Student: One lysine on the target, protein OPG091 from Monkeypox virus, meets the starting nanobody's CDR3 loop through both a salt bridge and a hydrogen bond.

The target sequence is: MDPVNFIKTYAPRGSIIFINYAMSLTSHLNPSIEKHVGIYYGTLLSEHLVVESTYRKGVRIVPLDRFFEGYLSAKVYMLENIQVMKIAADMSLTLLGIPYGFGHDRMYCFKLVAECYKNAGIDTSSKRILGKDIFLSQNFTDDNRWIKIYDSNNLTFWQIDYLKG

The starting binder is: QVQLQESGGGLVQPGSSLRLSCAASGFTFKLVIMHWVRQAPGKGPEWVSSIFDYPDVTNYATSVKGRFSISRDNPSKTLYLQMNSLRPEDSAVYYCAANRVFPSDSSGGDYDYRGQGTQVTVSS

What surrounds that lysine?

Tutor: Target Lys57 belongs to a basic group with Arg56, Arg60 and Arg66, beside a hydrophobic surface that includes Leu44, Leu45, Ile61, Leu93 and Leu96. Numbering is sequential along each chain and follows no antibody scheme. All structures and binding outcomes here are computed rather than measured, and may be mistaken.

Student: The first step puts aspartate in place of binder Leu31, lysine in place of Thr58 and glycine in place of Asp110. Does it retain, exceed or fall short of the binding of our baseline, the starting design?

Tutor: It is predicted to fall far short. Leu31 in CDR1 rests against target Leu44 and Leu45, while the other two residues only graze the target. Charge beside those leucines is a plausible cause, but the variant cannot be placed reliably, and the substitutions come together. The baseline stays.

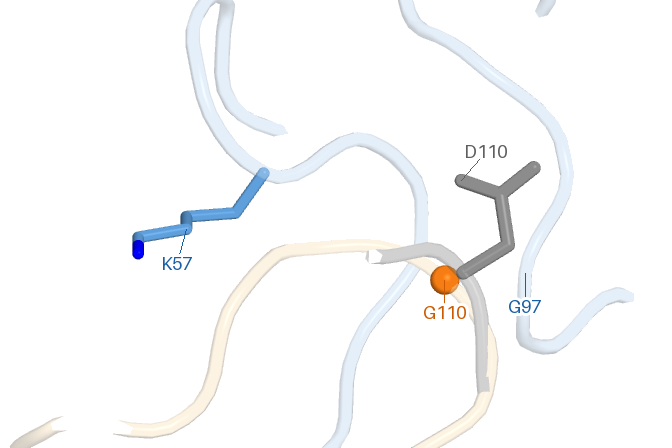
Glycine in place of Asp110 near target Lys57 and Gly97, with the old binder overlaid on the new pose, the old side chain gray, the new residue orange and target residues blue. These views use one predicted model apiece and draw its polar contacts as dashes; the text goes by what most predictions agree on, which may be fewer bonds.

Student: In what direction, if any, does binding move with glutamate in place of Pro103, tyrosine in place of Gly109 and aspartate in place of Tyr111?

Tutor: Steeply downward in the prediction, so none is kept. In the baseline, the Gly109 backbone hydrogen-bonds to target Lys57, Tyr111 brushes that lysine, and Pro103 brushes target Arg66. No dependable complex emerges to show which change is responsible.

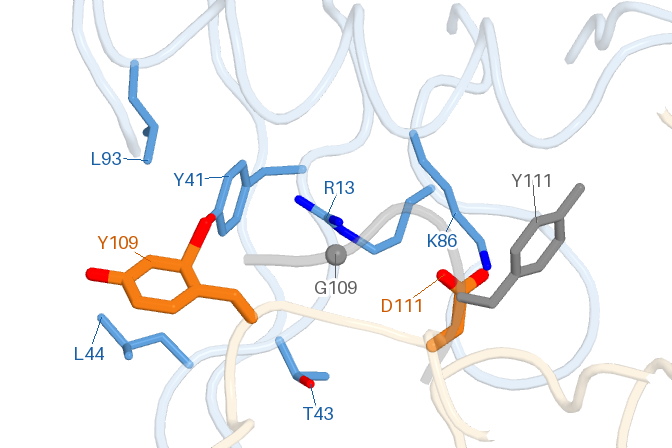
Tyrosine in place of Gly109 and aspartate in place of Tyr111, overlaid near target Tyr41, Leu44, Lys86 and Leu93.

Student: Do isoleucine in place of Val57, asparagine in place of Asp110 and phenylalanine in place of Tyr111 weaken or strengthen the grip?

Tutor: They greatly weaken the predicted grip and are dropped. Binder Val57 in CDR2 leans on target Leu93, and the other two skim the basic region. The substitutions look conservative, yet the binder's placement becomes uncertain. These contacts don't explain so large a loss.

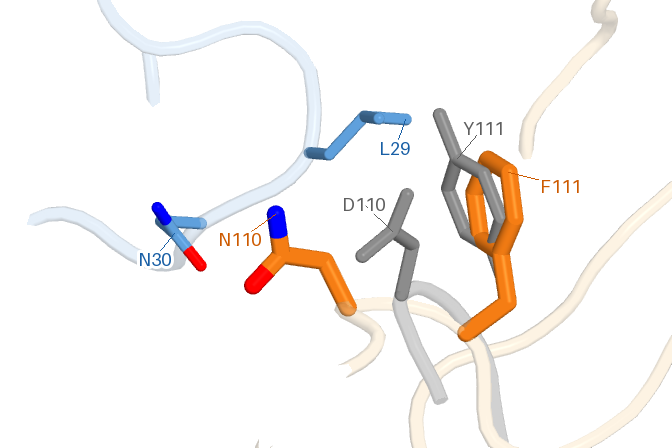
Asparagine in place of Asp110 and phenylalanine in place of Tyr111, overlaid near target Leu29 and Asn30.

Student: Does histidine in place of Val57 match, exceed or fall short of the baseline?

Tutor: Its predicted binding exceeds it. His57 keeps the contact with target Leu93 and reaches Thr94 too, while binder Ser50 settles against target Gly97. The polar ring may suit this partly polar spot better than valine. This becomes the baseline.

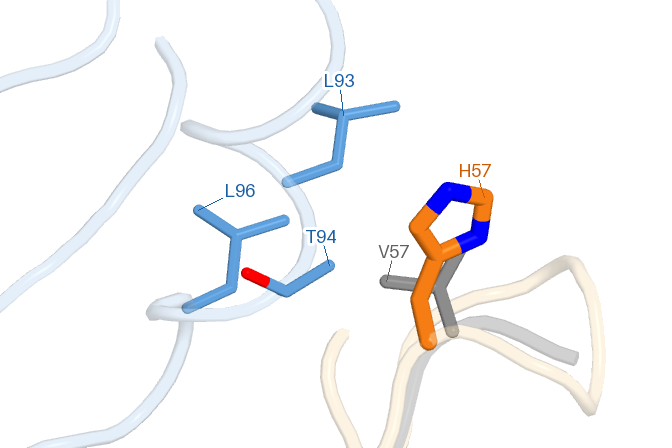
Histidine in place of Val57, with target Leu93, Thr94 and Leu96.

Student: Which way does binding move with tyrosine in place of Gly109 alone?

Tutor: Sharply downward, as modelled, so glycine stays. Its backbone bonds to target Lys57, whereas the tyrosine variant finds no convincing fit. The loop probably needs glycine's small size or flexibility. This substitution could be enough to account for the second step's loss.

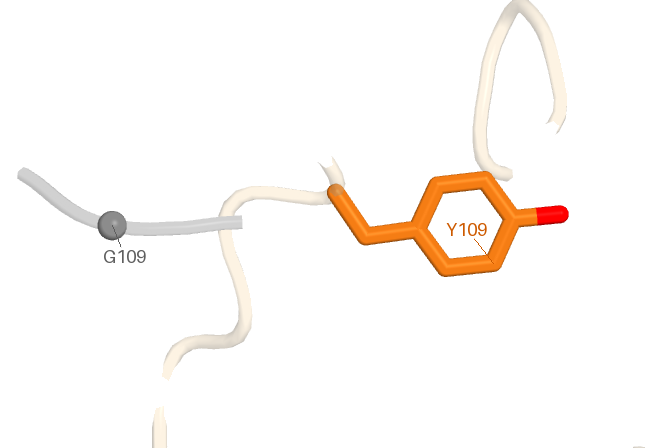
Tyrosine in place of Gly109 in overlay, with no target residue near enough to draw.

Student: Does aspartate in place of Ile33 loosen or tighten the hold?

Tutor: It is predicted to loosen it severely, and is discarded. Ile33 in CDR1 lies against target Leu96, and in the starting design against Arg60 too. The variant's contacts are uncertain, but burying a carboxylate there may cost more than the nearby arginine can repay.

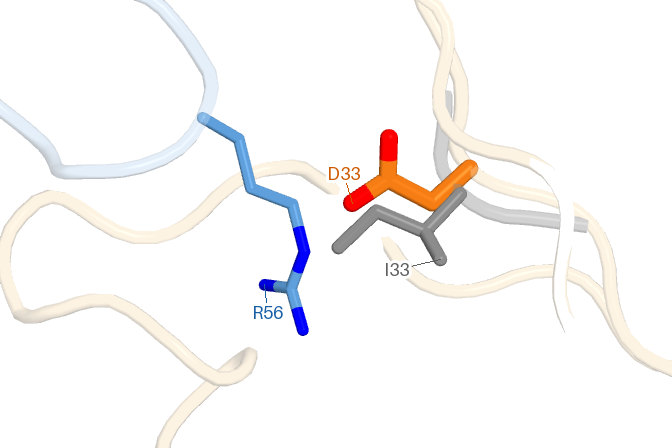
Aspartate in place of Ile33, overlaid near target Arg56.

Student: How does tyrosine in place of Ser106 compare with the baseline?

Tutor: Its computed binding falls far short. Ser106 in CDR3 has no consistent partner on the target, and the variant has no trustworthy placement, so contacts give no explanation. A bulky ring might disturb the loop. The baseline stands.

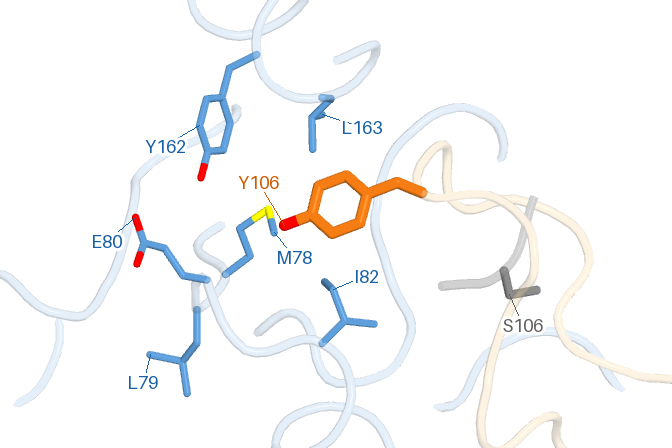
Tyrosine in place of Ser106, overlaid near target Met78, Leu79, Glu80 and Tyr162.

Student: Where does binding go with phenylalanine in place of Val101, histidine in place of Phe102 and glycine in place of Asp110?

Tutor: Far downward in the prediction, so none carries forward. Val101 nestles against target Ile61, Val62 and Pro63, and Phe102 against Glu47 and Pro63. The variant settles nowhere convincingly. Crowding, lost hydrophobic contact or a looser loop could each contribute.

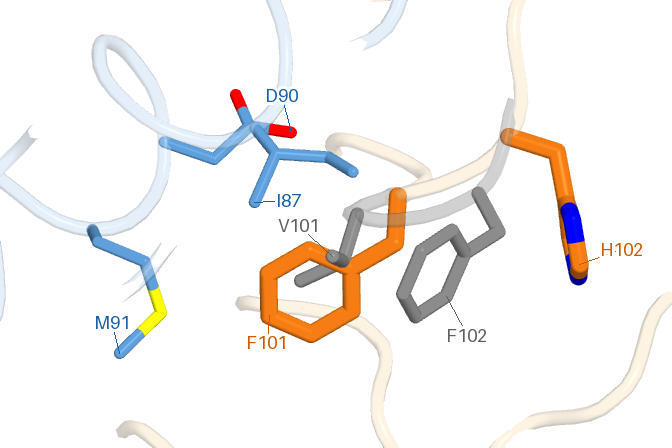
Phenylalanine in place of Val101 and histidine in place of Phe102, overlaid near target Ile87, Asp90 and Met91.

Student: Is the grip weaker or stronger with isoleucine in place of Val101, aspartate in place of Ser106 and proline in place of Asp110?

Tutor: Slightly stronger, as predicted, and all three enter the baseline. Asp106 forms salt bridges with target Arg60 and Arg66, a likely source of the gain. Ile101 keeps only target Ile61 of valine's partners, and Pro110 grazes target Arg56 and Lys57 as aspartate does. Binder Pro103 also gains contact with target Val62 and a backbone hydrogen bond to Arg66.

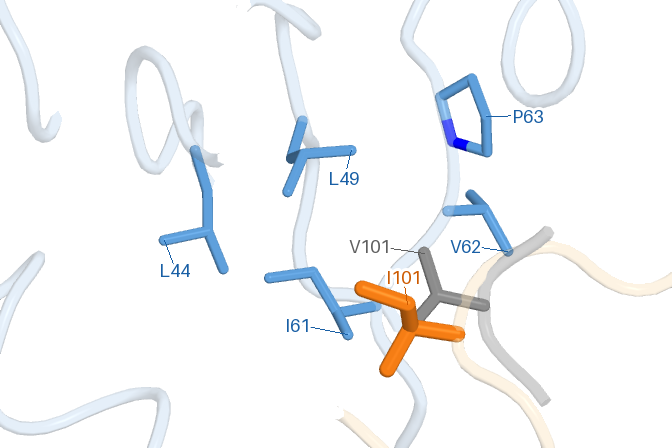
Isoleucine in place of Val101, with target Leu44, Leu49, Ile61, Val62 and Pro63.

Student: Does glutamate in place of binder Ser104 retain, exceed or fall short of that binding?

Tutor: It is expected to retain it, and the baseline keeps serine. A glancing contact with target Arg66 becomes a hydrogen bond, but through the binder's backbone, so the added charge forms no salt bridge. Binder Thr62 gains packing against target Asp105, while His57 loses target Thr94.

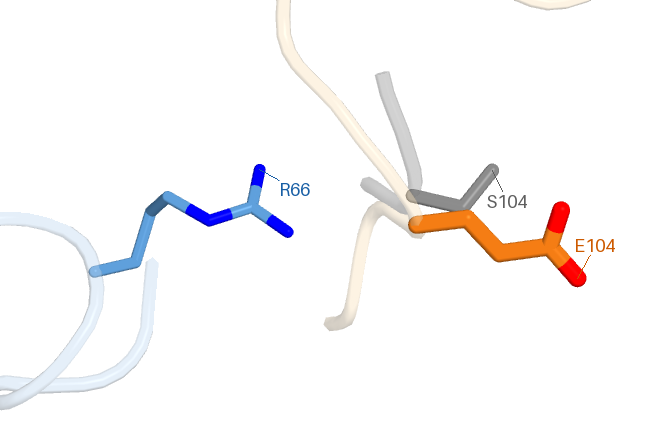
Glutamate in place of Ser104, with target Arg66.

Student: In what direction does tryptophan in place of His57 move binding?

Tutor: Downward, as computed, so histidine stays. Tryptophan keeps target Leu93 and Thr94, adds Leu96 and hydrogen-bonds to the Leu93 backbone. Despite further gains elsewhere, binder Ile33 loses target Leu96, Phe52 loses target Leu93, and Pro103 loses target Val62. The large ring may make its contacts at its neighbours' expense.

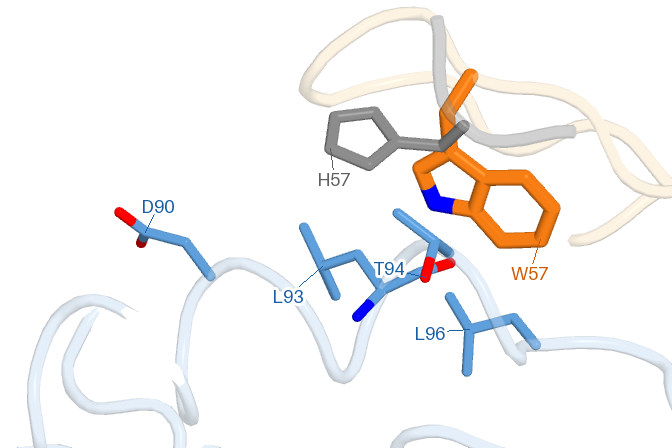
Tryptophan in place of His57, with target Asp90, Leu93, Thr94 and Leu96.

Student: Does valine in place of Ile101 weaken or strengthen the hold?

Tutor: It slightly strengthens the predicted hold and joins the baseline. Valine touches target Val62 as well as Ile61, perhaps fitting a little more snugly. This reversal suggests that the ninth step's gain comes from Asp106, Pro110 or both.

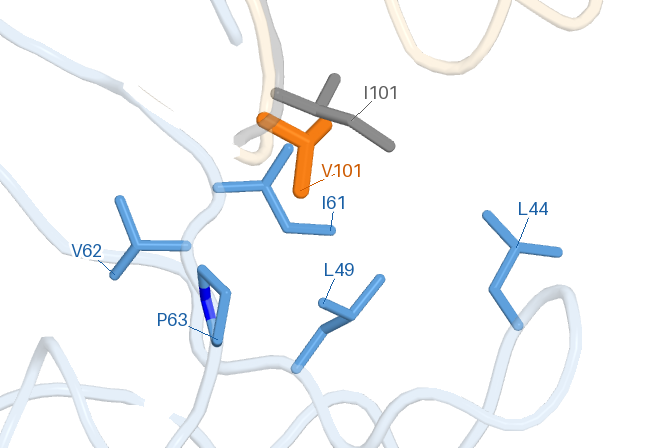
Valine in place of Ile101, with target Leu44, Leu49, Ile61, Val62 and Pro63.

Student: Does glutamate in place of Leu31 match, surpass or trail the baseline?

Tutor: Its modelled binding trails far behind, so leucine remains. Leu31 covers target Leu44 and Leu45, while the glutamate variant has no reliable binding position. Together with the first step's aspartate, this suggests that the greasy patch tolerates an acidic partner poorly.

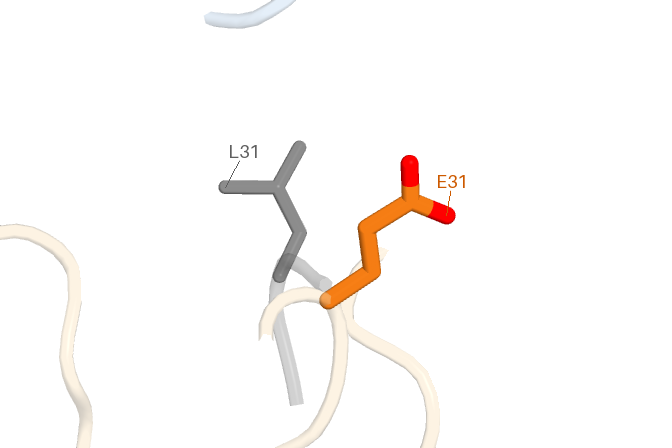
Glutamate in place of Leu31 in overlay, with no target residue near enough to draw.

Student: Which way do isoleucine in place of His57 and histidine in place of Val101 take binding?

Tutor: A long way down in the prediction, and neither is kept. His57 rests on target Leu93, and Val101 on target Ile61 and Val62, but the variant's arrangement is unresolved. Both designs with Ile57 fare badly, as do both with a ring at 101, though neither feature appears alone.

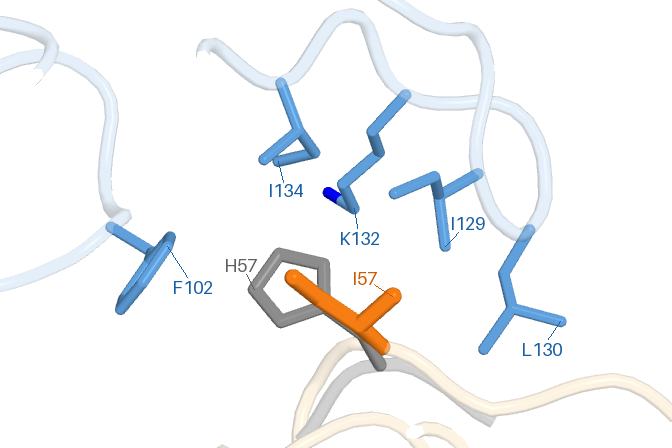
Isoleucine in place of His57, overlaid near target Phe102, Ile129, Leu130, Lys132 and Ile134.

Student: Do isoleucine in place of Val101 and aspartate in place of Pro103 weaken or strengthen the grip?

Tutor: They strengthen the predicted grip, and both are kept. Ile101 holds target Ile61 but loses Val62, and Asp103 only grazes target Arg66, without proline's backbone hydrogen bond. Those contacts don't explain the gain. However, only Asp103 separates this design from the ninth step's, so it earns the credit, perhaps through longer-range attraction to the target's arginines.

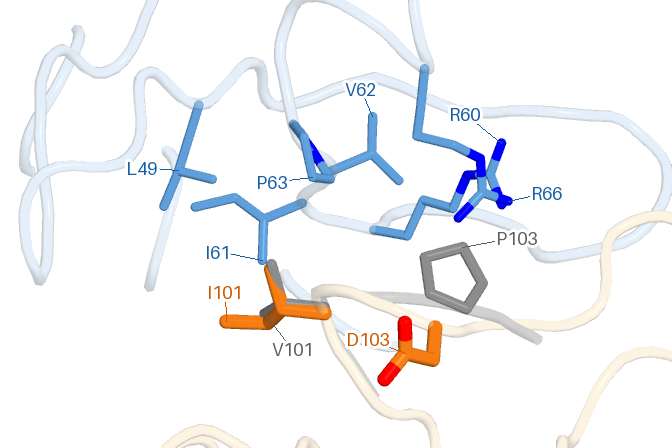
Isoleucine in place of Val101 and aspartate in place of Pro103, with target Arg60, Ile61, Val62, Pro63 and Arg66.

Student: Which design comes out best overall?

Tutor: This last one, predicted to bind far better than the start, with a confidently modelled interface. It carries His57, Ile101, Asp103, Asp106 and Pro110.

Its sequence is: QVQLQESGGGLVQPGSSLRLSCAASGFTFKLVIMHWVRQAPGKGPEWVSSIFDYPDHTNYATSVKGRFSISRDNPSKTLYLQMNSLRPEDSAVYYCAANRIFDSDDSGGPYDYRGQGTQVTVSS

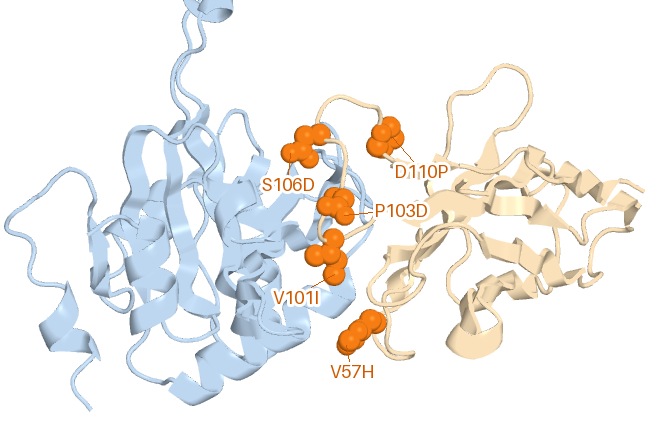
The final complex, with the target pale blue, the binder pale orange and side chains that differ from the start as orange spheres.

Student: So what does this target want from a binder?

Tutor: The predictions favor hydrophobic side chains over its hydrophobic surface: Leu31 on target Leu44 and Leu45, Ile33 and Phe52 around target Leu96, valine or isoleucine at 101 on target Ile61, and Phe102 on target Pro63. Beside target Leu93, histidine at 57 does better than valine or tryptophan. Binder Trp47, Asn59 and Thr62, never varied, add hydrogen bonds along the target stretch from Thr94 to Asp105.

Facing the basic region, they favor well-placed acids in CDR3: Asp106 bridging target Arg60 and Arg66, Asp103 nearby, and Asp112 paired with target Lys57, which the Gly109 backbone also holds. An acid at binder position 104 brings no clear benefit. They disfavor acids at 31 and 33, tyrosine at 106 and 109 and, less certainly, rings at 101.